The target was a malectin-like domain-containing protein from Brassicaceae: MAVSPLIKFFCLINAKTAMIPTNASQTLNLDWILNNITAQSYIYMHFAEIQNLEANQIREFNITYNGGLLWYDFFRPSKLSTTIIYNPRAVSSPDGKFNFTFTVTGNSSLPPLINGLEIYSLGFFTA

The starting binder was a nanobody, numbered here sequentially along its chain: DVQLVESGGGLVQPGGSLRLSCAASESIAGLNRVAWYRQGPGEQRELVAVITNDGTINYADSVKGRFTISRDNAKNMVYLLMSNLRPEDTAVYYCNRAAIGPWGQGTQVTVSS

Structure prediction before any mutation:
């Protein structure tokens, strides 16, 4: 995925580990705000299973954003490789805020996770 | 960019059966999951059935016992066999690998006596 013009916002979370919920809840939240409320973004979310799952363990979750808009559902991270989930068309938010929620499905015995996040925002390029 | 194309819709009487097909432009063995959704007139799109790469299947409560999702990796096809169809199953049916889109044109199913 190419980003043009050249103004970008880059955020990388540690790929060896994962961000998981900080309490007993089965929900992970990620929030950020763009200063330019008209900016369109491409959001690349990186997922990999970080543990060997026992036969009775399933990690499966839905990803929603900004008041329940569906990003992906019934997602299971792979131990074998990193899966990248990204929007095929640029997205924007009326107030520049992005609120992503990761919520386990009824099949899941493990909390959600995310291993990396990259955010690319379109801007004006002047030479 | 994997293209998924829906087909197999049509007009059927209540109690009838229909098999929908979802043809992929690339191998489906590498897809995390494929799902069928439907959208009736004036309604929001709703999940109907999902099959993951490991073969796990989920159905919406409204279709359990009547619909069967399956896949054929050799043919790059995902199917939805719909049995005992009801008027409330009337909708445009879509198959998709990611809920964010993009969405295809779908295939119309009309259940009418």
């Amino acid at each position: 995925m190419a980003v043009s013009p050249l103004i970008k916002f880059f955020c990388l979370i540690n790929a060896k580990t994962a961000m998981i919920p900080t309490n007993a809840s089965q929900t992970l939240n990620l929030d950020w705000i763009l200063n330019n409320i008209t900016a369109q973004s491409y959001i690349y979310m990186h997922f990999a299973e970080i543990q060997n799952l026992e036969a009775n363990q399933i990690r499966e979750f839905n990803i929603t954003y900004n008041g329940g808009l569906l990003w992906y559902d019934f997602f299971r991270p792979s131990k074998l490789s990193t899966t990248i989930i990204y929007n095929p068309r640029a997205v924007s938010s009326p107030d520049g805020k992005f609120n992503f929620t990761f919520t386990v499905t009824g099949n899941s015995s493990l909390p959600p996770l995310i291993n990396g996040l990259e955010i690319y925002s379109l801007g004006f390029f002047t030479a | 960019d994997v293209q998924l194309v829906e087909s197999g819709g049509g007009l059927v009487q209540p109690g009838g059966s229909l098999r929908l097909s979802c043809a992929a432009s690339e191998s489906i063995a590498g897809l995390n999951r494929v799902a069928w959704y439907r959208q009736g007139p004036g309604e929001q799109r709703e999940l109907v059935a999902v099959i993951t790469n490991d073969g796990t299947i989920n159905y919406a409560d409204s279709v359990k016992g009547r619909f069967t999702i399956s896949r054929d990796n050799a043919k790059n096809m995902v199917y939805l066999l719909m049995s005992n169809l009801r008027p409330e199953d009337t909708a445009v049916y879509y198959c998709n690998r990611a809920a964010i889109g993009p969405w295809g044109q779908g295939t119309q199913v009309t259940v009418s006596s």

The site centred on the target's stretch from Leu70 to Arg76, a strand running into a loop, where aromatic side chains surround the acidic Asp73. The nanobody's CDR1 met Tyr72, Asp73 and Phe75, its CDR2 met Phe74 and Arg76, and its CDR3 lay along Leu70 to Tyr72 and reached Asn87 and Pro88 in a neighbouring loop. All structures and binding effects were computed with a model, and none was measured. Each candidate was built on the running best and compared with it.

The binder with Asn32→Trp/Pro102→Ser was predicted to bind less avidly than the starting design. Asn32, in CDR1, had rested on the target's Phe75 and hydrogen-bonded to its Arg76 backbone, while Pro102, in CDR3, had leaned on Pro88. The candidate could not be placed reliably, leaving its new contacts unknown and neither edit singled out.

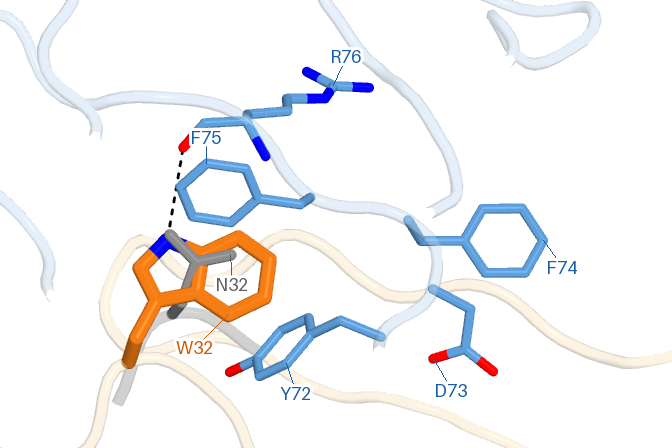
Asn32→Trp beside target residues Tyr72 to Arg76, with the old side chain in gray, the new one in orange and the target's residues in blue. The close-ups each come from a single predicted structure, whose polar contacts are dashed; the text follows the consensus of the predictions, so the two can differ.

Swapped into the running best, Asn32→Trp/Thr52→Leu impaired predicted binding. Thr52, in CDR2, had only grazed the target's Phe74, and again no trustworthy pose emerged. The shared tryptophan may have been too bulky beside Phe75, but it was never tried alone.

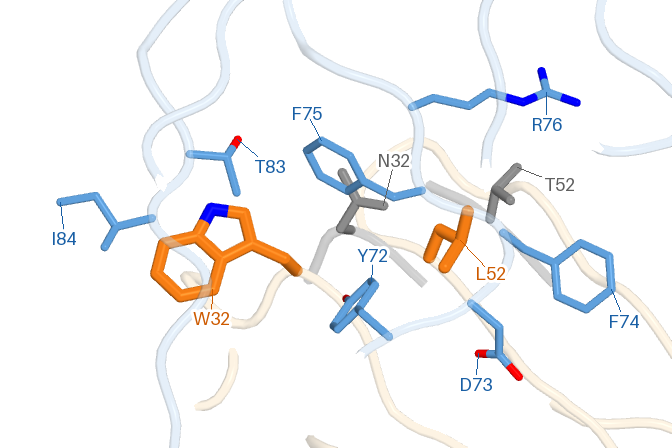
Asn32→Trp/Thr52→Leu near the target's Phe74, Phe75 and Arg76.

The Arg33→Phe form gripped the target less tightly in the model. This CDR1 arginine had lain against the target's Tyr72, hydrogen-bonded to the Asp73 backbone and formed a salt bridge with its carboxylate. The candidate's pose was uncertain, but a phenyl ring could at most have replaced the packing.

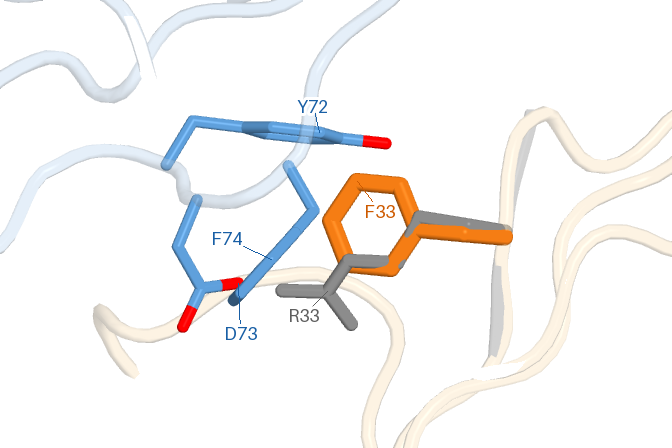
Arg33→Phe laid onto the earlier pose, with the target's Tyr72, Asp73 and Phe74.

Carrying Pro102→Asp, the modelled complex appeared more stable than the running best. The proline's contact with the target's Pro88 gave way to a salt bridge with Arg89. A carboxylate within reach of this basic residue was the likely source of the gain, and the edit was carried forward.

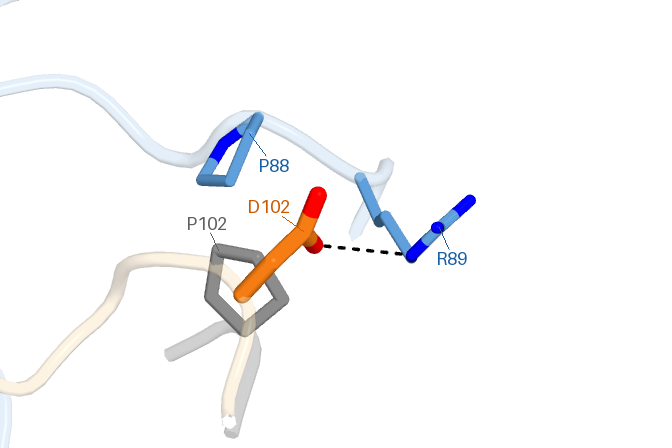
Pro102→Asp beside the target's Pro88 and Arg89.

The binder with Ile100→Gln was expected to bind far less avidly. Ile100, in CDR3, had paired backbone to backbone with the target's Trp71 and packed against Trp71 and Asn87. No dependable pose was found. Glutamine has the same backbone groups, so the loss probably came from putting a flexible, polar side chain where a branched hydrocarbon had fitted.

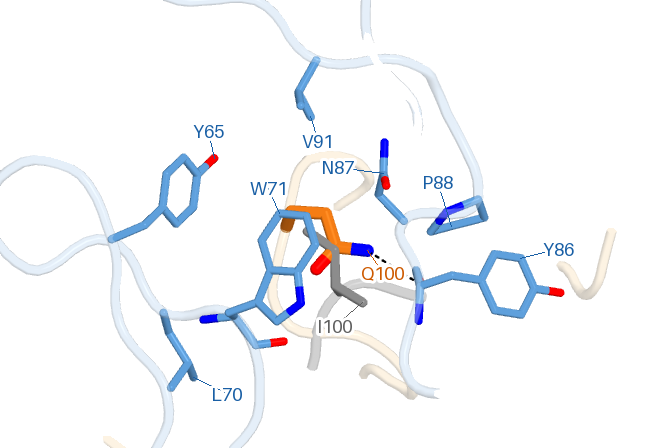
Ile100→Gln among the target's Tyr65, Trp71, Asn87 and Pro88.

Introducing Arg33→Glu/Val50→Ser sharply impaired computed binding, and the model could not settle on a pose. Glutamate would have put like charge opposite the target's Asp73, while serine removed the hydrophobic surface that Val50, in CDR2, had offered to Phe74. Either could have done the damage.

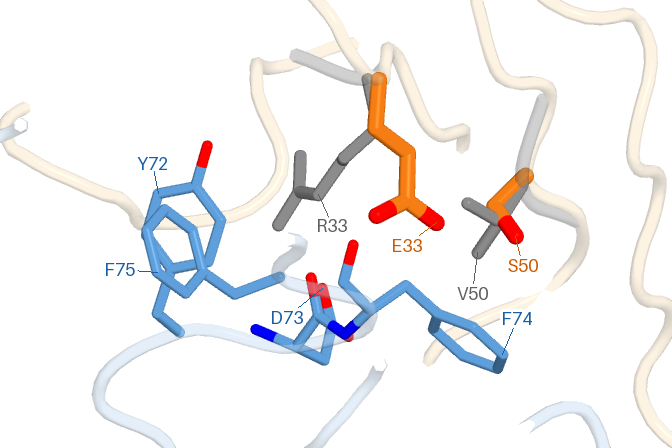
Arg33→Glu/Val50→Ser laid onto the earlier pose, near the target's Asp73 and Phe74.

The Gly101→Ile form had a weaker predicted grip. The glycine had barely brushed the target's Pro88, and the candidate had no reliable pose, so contacts did not explain the result. CDR3 may have needed glycine's small size or backbone freedom here.

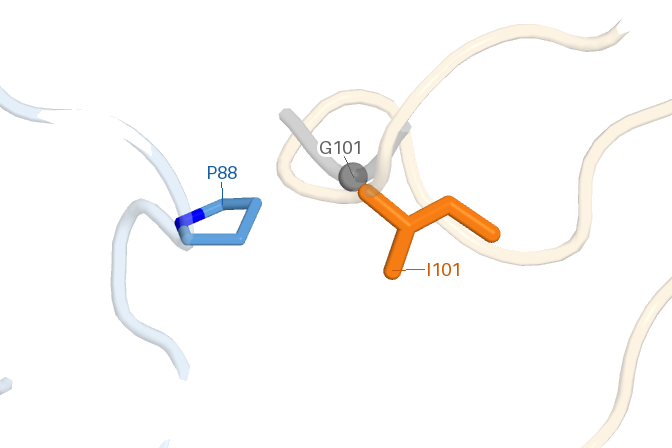
Gly101→Ile laid onto the earlier pose, beside the target's Pro88.

With Thr52→Gln/Asn58→Thr, the computed complex appeared more stable. Thr52 had only skirted the target's Glu60, Phe74 and Arg76. The longer glutamine, whose amide can both donate and accept, hydrogen-bonded to Glu60 and the Phe74 backbone and packed against Arg76. Also in CDR2, Thr58 kept the contact with Phe74 and restored a hydrogen bond to Asn107 that Asn58 had made at the start but lacked in the running best. Both edits were kept, though their shares of the gain could not be separated.

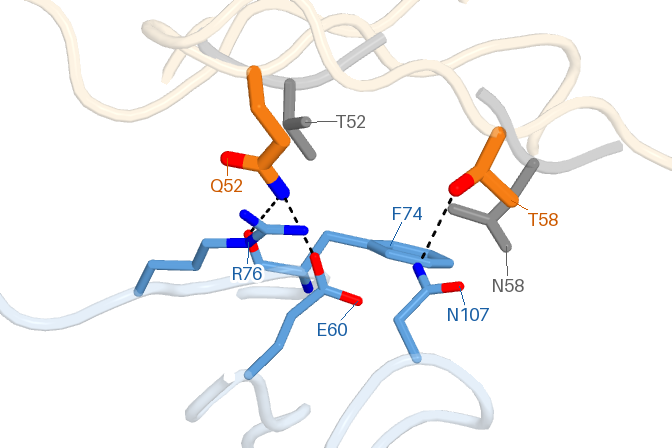
Thr52→Gln/Asn58→Thr with the target's Glu60, Phe74, Arg76 and Asn107.

The binder with Asn32→Gln/Ala98→Val was predicted to bind much less avidly than this new running best. Asn32 had fitted against the target's Phe75 and Arg76 backbone, and Ala98, in CDR3, against Tyr72. Both edits added bulk at existing contacts, so crowding was plausible, but there was no firm pose to confirm it.

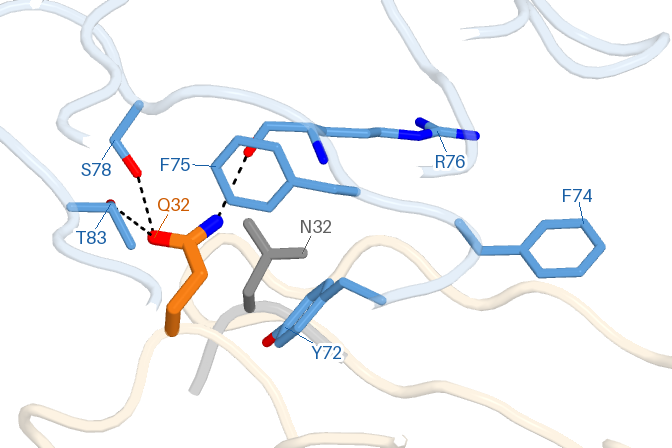
Asn32→Gln near the target's Phe75, Arg76 and Ser78.

Placed in the running best, Arg33→Leu severely impaired modelled binding and left the pose unresolved. Leucine might have covered the target's Tyr72, but its side chain had neither a charge nor a hydrogen-bond donor for Asp73. As with phenylalanine, hydrophobic contact seemed a poor substitute.

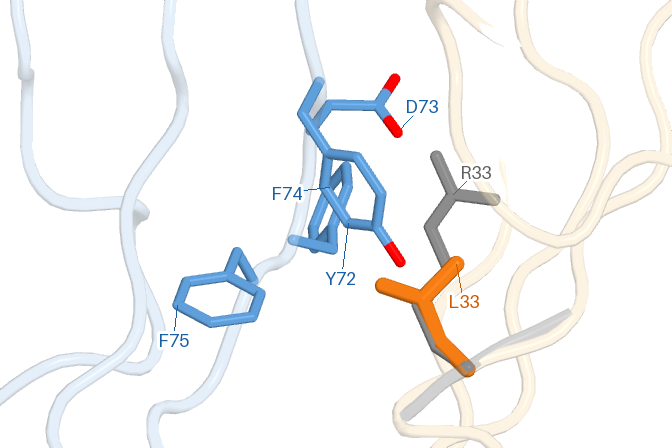
Arg33→Leu laid onto the earlier pose, facing the target's Tyr72 to Phe75.

The Asn32→Pro form was predicted to grip about as tightly as the running best. Proline still sat against the target's Phe75 but gave up the hydrogen bond to the Arg76 backbone. That bond was apparently dispensable, or proline's rigidity made up for it. The running best kept its asparagine.

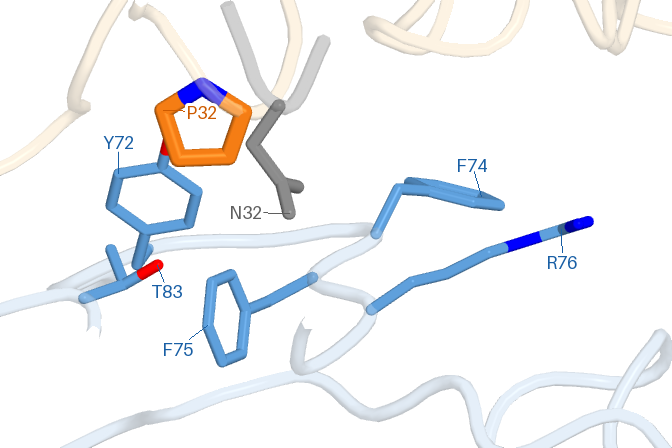
Asn32→Pro beside the target's Phe75 and Arg76.

Carrying Asp102→Gln, the complex appeared less stable in the model. In the running best, the aspartate had touched the target's Pro88 as well as pairing with Arg89, whereas the neutral glutamine only glanced off Arg89. This supported the idea that charge, more than polarity alone, was what helped here.

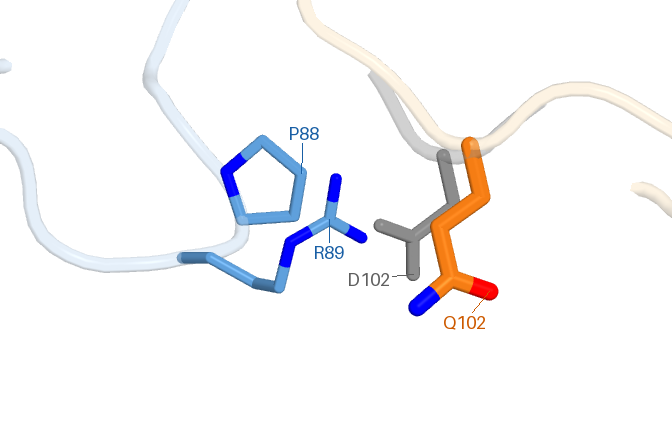
Asp102→Gln beside the target's Pro88 and Arg89.

The binder with Ile100→Thr/Gly101→Thr was expected to bind far less avidly. Thr100 preserved the backbone pairing and packing with the target's Trp71 but lost Asn87, and Thr101, like the glycine, scarcely met Pro88. The contact changes were modest for so large a drop. A smaller, more polar residue at 100 and a less accommodating backbone at 101 may both have contributed.

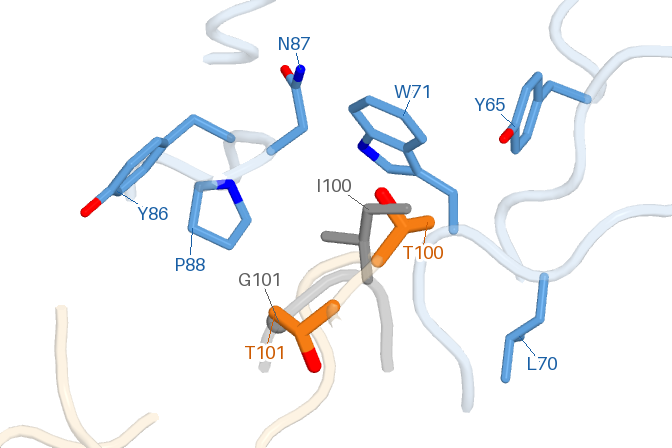
Ile100→Thr/Gly101→Thr near the target's Trp71, Asn87 and Pro88.

Tried again on the current running best, Arg33→Phe greatly impaired predicted binding, and once more no convincing pose was found. The edits gained in CDR2 and CDR3 evidently could not make up for removing the charged partner of the target's Asp73.

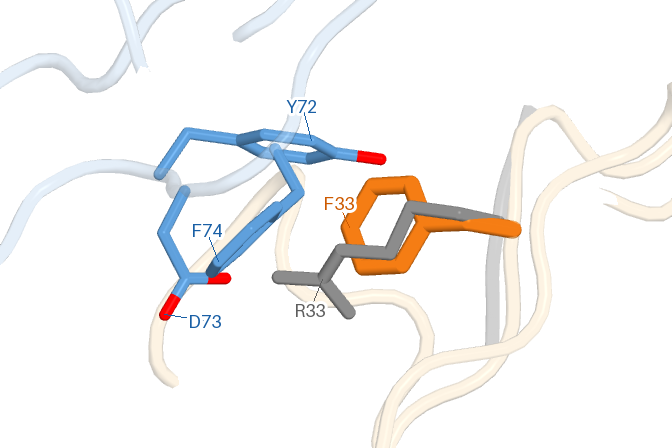
Arg33→Phe laid onto the running best's pose, with the target's Tyr72, Asp73 and Phe74.

The Asn32→Ser/Val50→Phe form had a much looser computed grip and could not be positioned with confidence. Serine offered less surface to the target's Phe75, while phenylalanine put a large ring where valine already touched Phe74. Since proline had been tolerated at 32, the lost hydrogen bond alone seemed an unlikely cause.

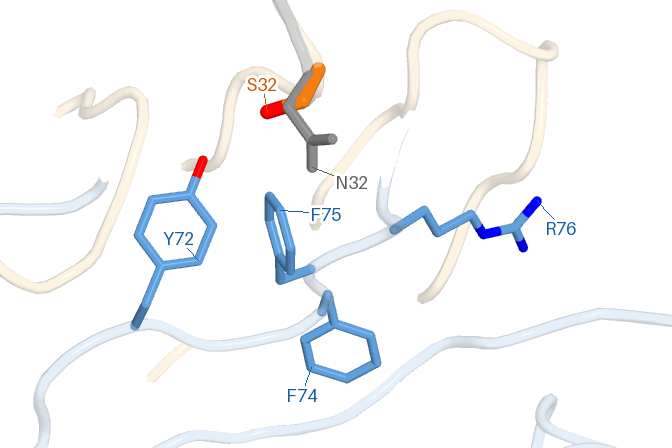
Asn32→Ser laid onto the earlier pose, near the target's Phe75 and Arg76.

With Val50→Trp/Gln52→Gly, the modelled complex appeared far less stable, and its geometry was uncertain. Glycine removed the side chain that had reached the target's Glu60, Phe74 backbone and Arg76, and tryptophan may have crowded Phe74. Every replacement of Val50 had come with another edit, so the case for valine remained circumstantial.

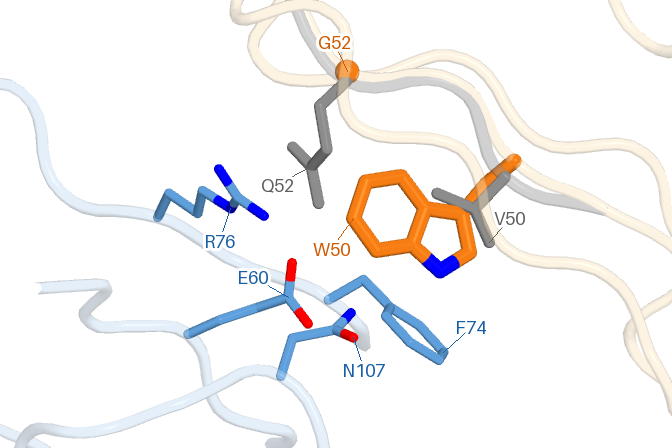
Val50→Trp/Gln52→Gly laid onto the earlier pose, with the target's Glu60, Phe74 and Arg76.

The binder with Arg33→Lys/Thr56→Ser was predicted to bind more avidly. Lysine reproduced arginine's packing on the target's Tyr72, its hydrogen bond to the Asp73 backbone and its salt bridge, consistent with a need for positive charge. In CDR2, Thr56 had by then only packed against Arg76, whereas serine hydrogen-bonded to it. The binder's framework Tyr37 also gained packing on Asp73. Neither edit could be credited alone, and both were carried forward.

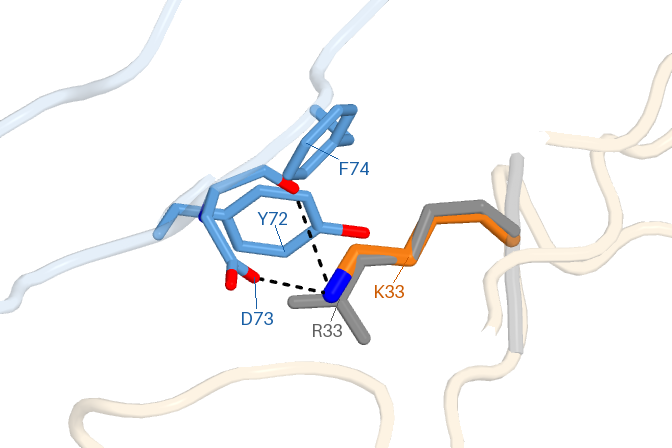
Arg33→Lys with the target's Tyr72, Asp73 and Phe74.

Swapped into that design, Gln52→Asn/Ile100→Gly heavily impaired computed binding, and the pose shifted. The shorter Asn52 lost glutamine's contacts and only grazed the target's Tyr72, while Gly100 made faint contact around Trp71. The binder's Ala99 took over the backbone pairing with Trp71 and its Trp103 met Leu70, but Asn32 left Phe75 and Arg76, and Val50 left Phe74. Trimming both side chains seemed to have let the nanobody slip out of register.

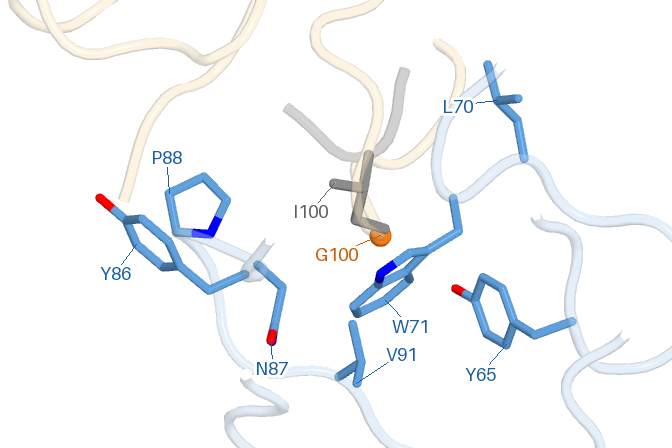
Ile100→Gly among the target's Tyr65, Leu70, Trp71 and Val91.

The best design overall carried Arg33→Lys/Thr52→Gln/Thr56→Ser/Asn58→Thr/Pro102→Asp. It was predicted to bind far better than the start, although confidence in its modelled interface was only moderate.

Its sequence was: DVQLVESGGGLVQPGGSLRLSCAASESIAGLNKVAWYRQGPGEQRELVAVIQNDGSITYADSVKGRFTISRDNAKNMVYLLMSNLRPEDTAVYYCNRAAIGDWGQGTQVTVSS

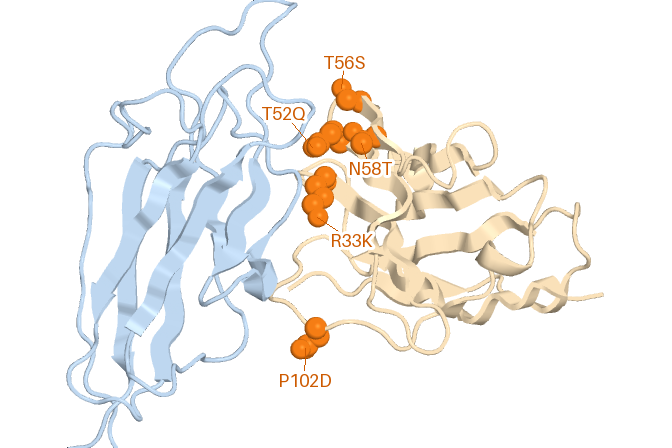
The whole final complex, with the target in pale blue, the binder in pale orange and the side chains that differ from the start as orange spheres.

The predictions favored a binder that met the target's aromatic stretch with compact hydrophobic groups and matched the charges around it. Binder position 33 called for a long, positive side chain, lysine or arginine, lying on Tyr72 and pairing with Asp73. Position 100 was best served by isoleucine against Trp71 and Asn87, with its backbone bonded to Trp71 and glycine following at 101. Position 102 favored an acid facing Arg89.

In CDR2, the preferred design had glutamine at 52 reaching Glu60 and the Phe74 backbone, and small hydroxyl side chains at 56 and 58 for Arg76 and Asn107. Asparagine or proline at 32 suited Phe75. The binder's Tyr37 on Asp73, Leu47 on Phe74, Asp54 on Arg76, Arg97 on Tyr72 and Ala99 on Leu70 also formed part of the interface but were never varied.

The predictions argued most clearly against hydrophobic residues at 33, glutamine at 100, a bulky residue at 101 and loss of the charge at 102. On the weaker evidence of paired edits, they also disfavored an acid at 33, enlarging 32 or 98, replacing the valine at 50, and shortening the side chains at 52 and 100.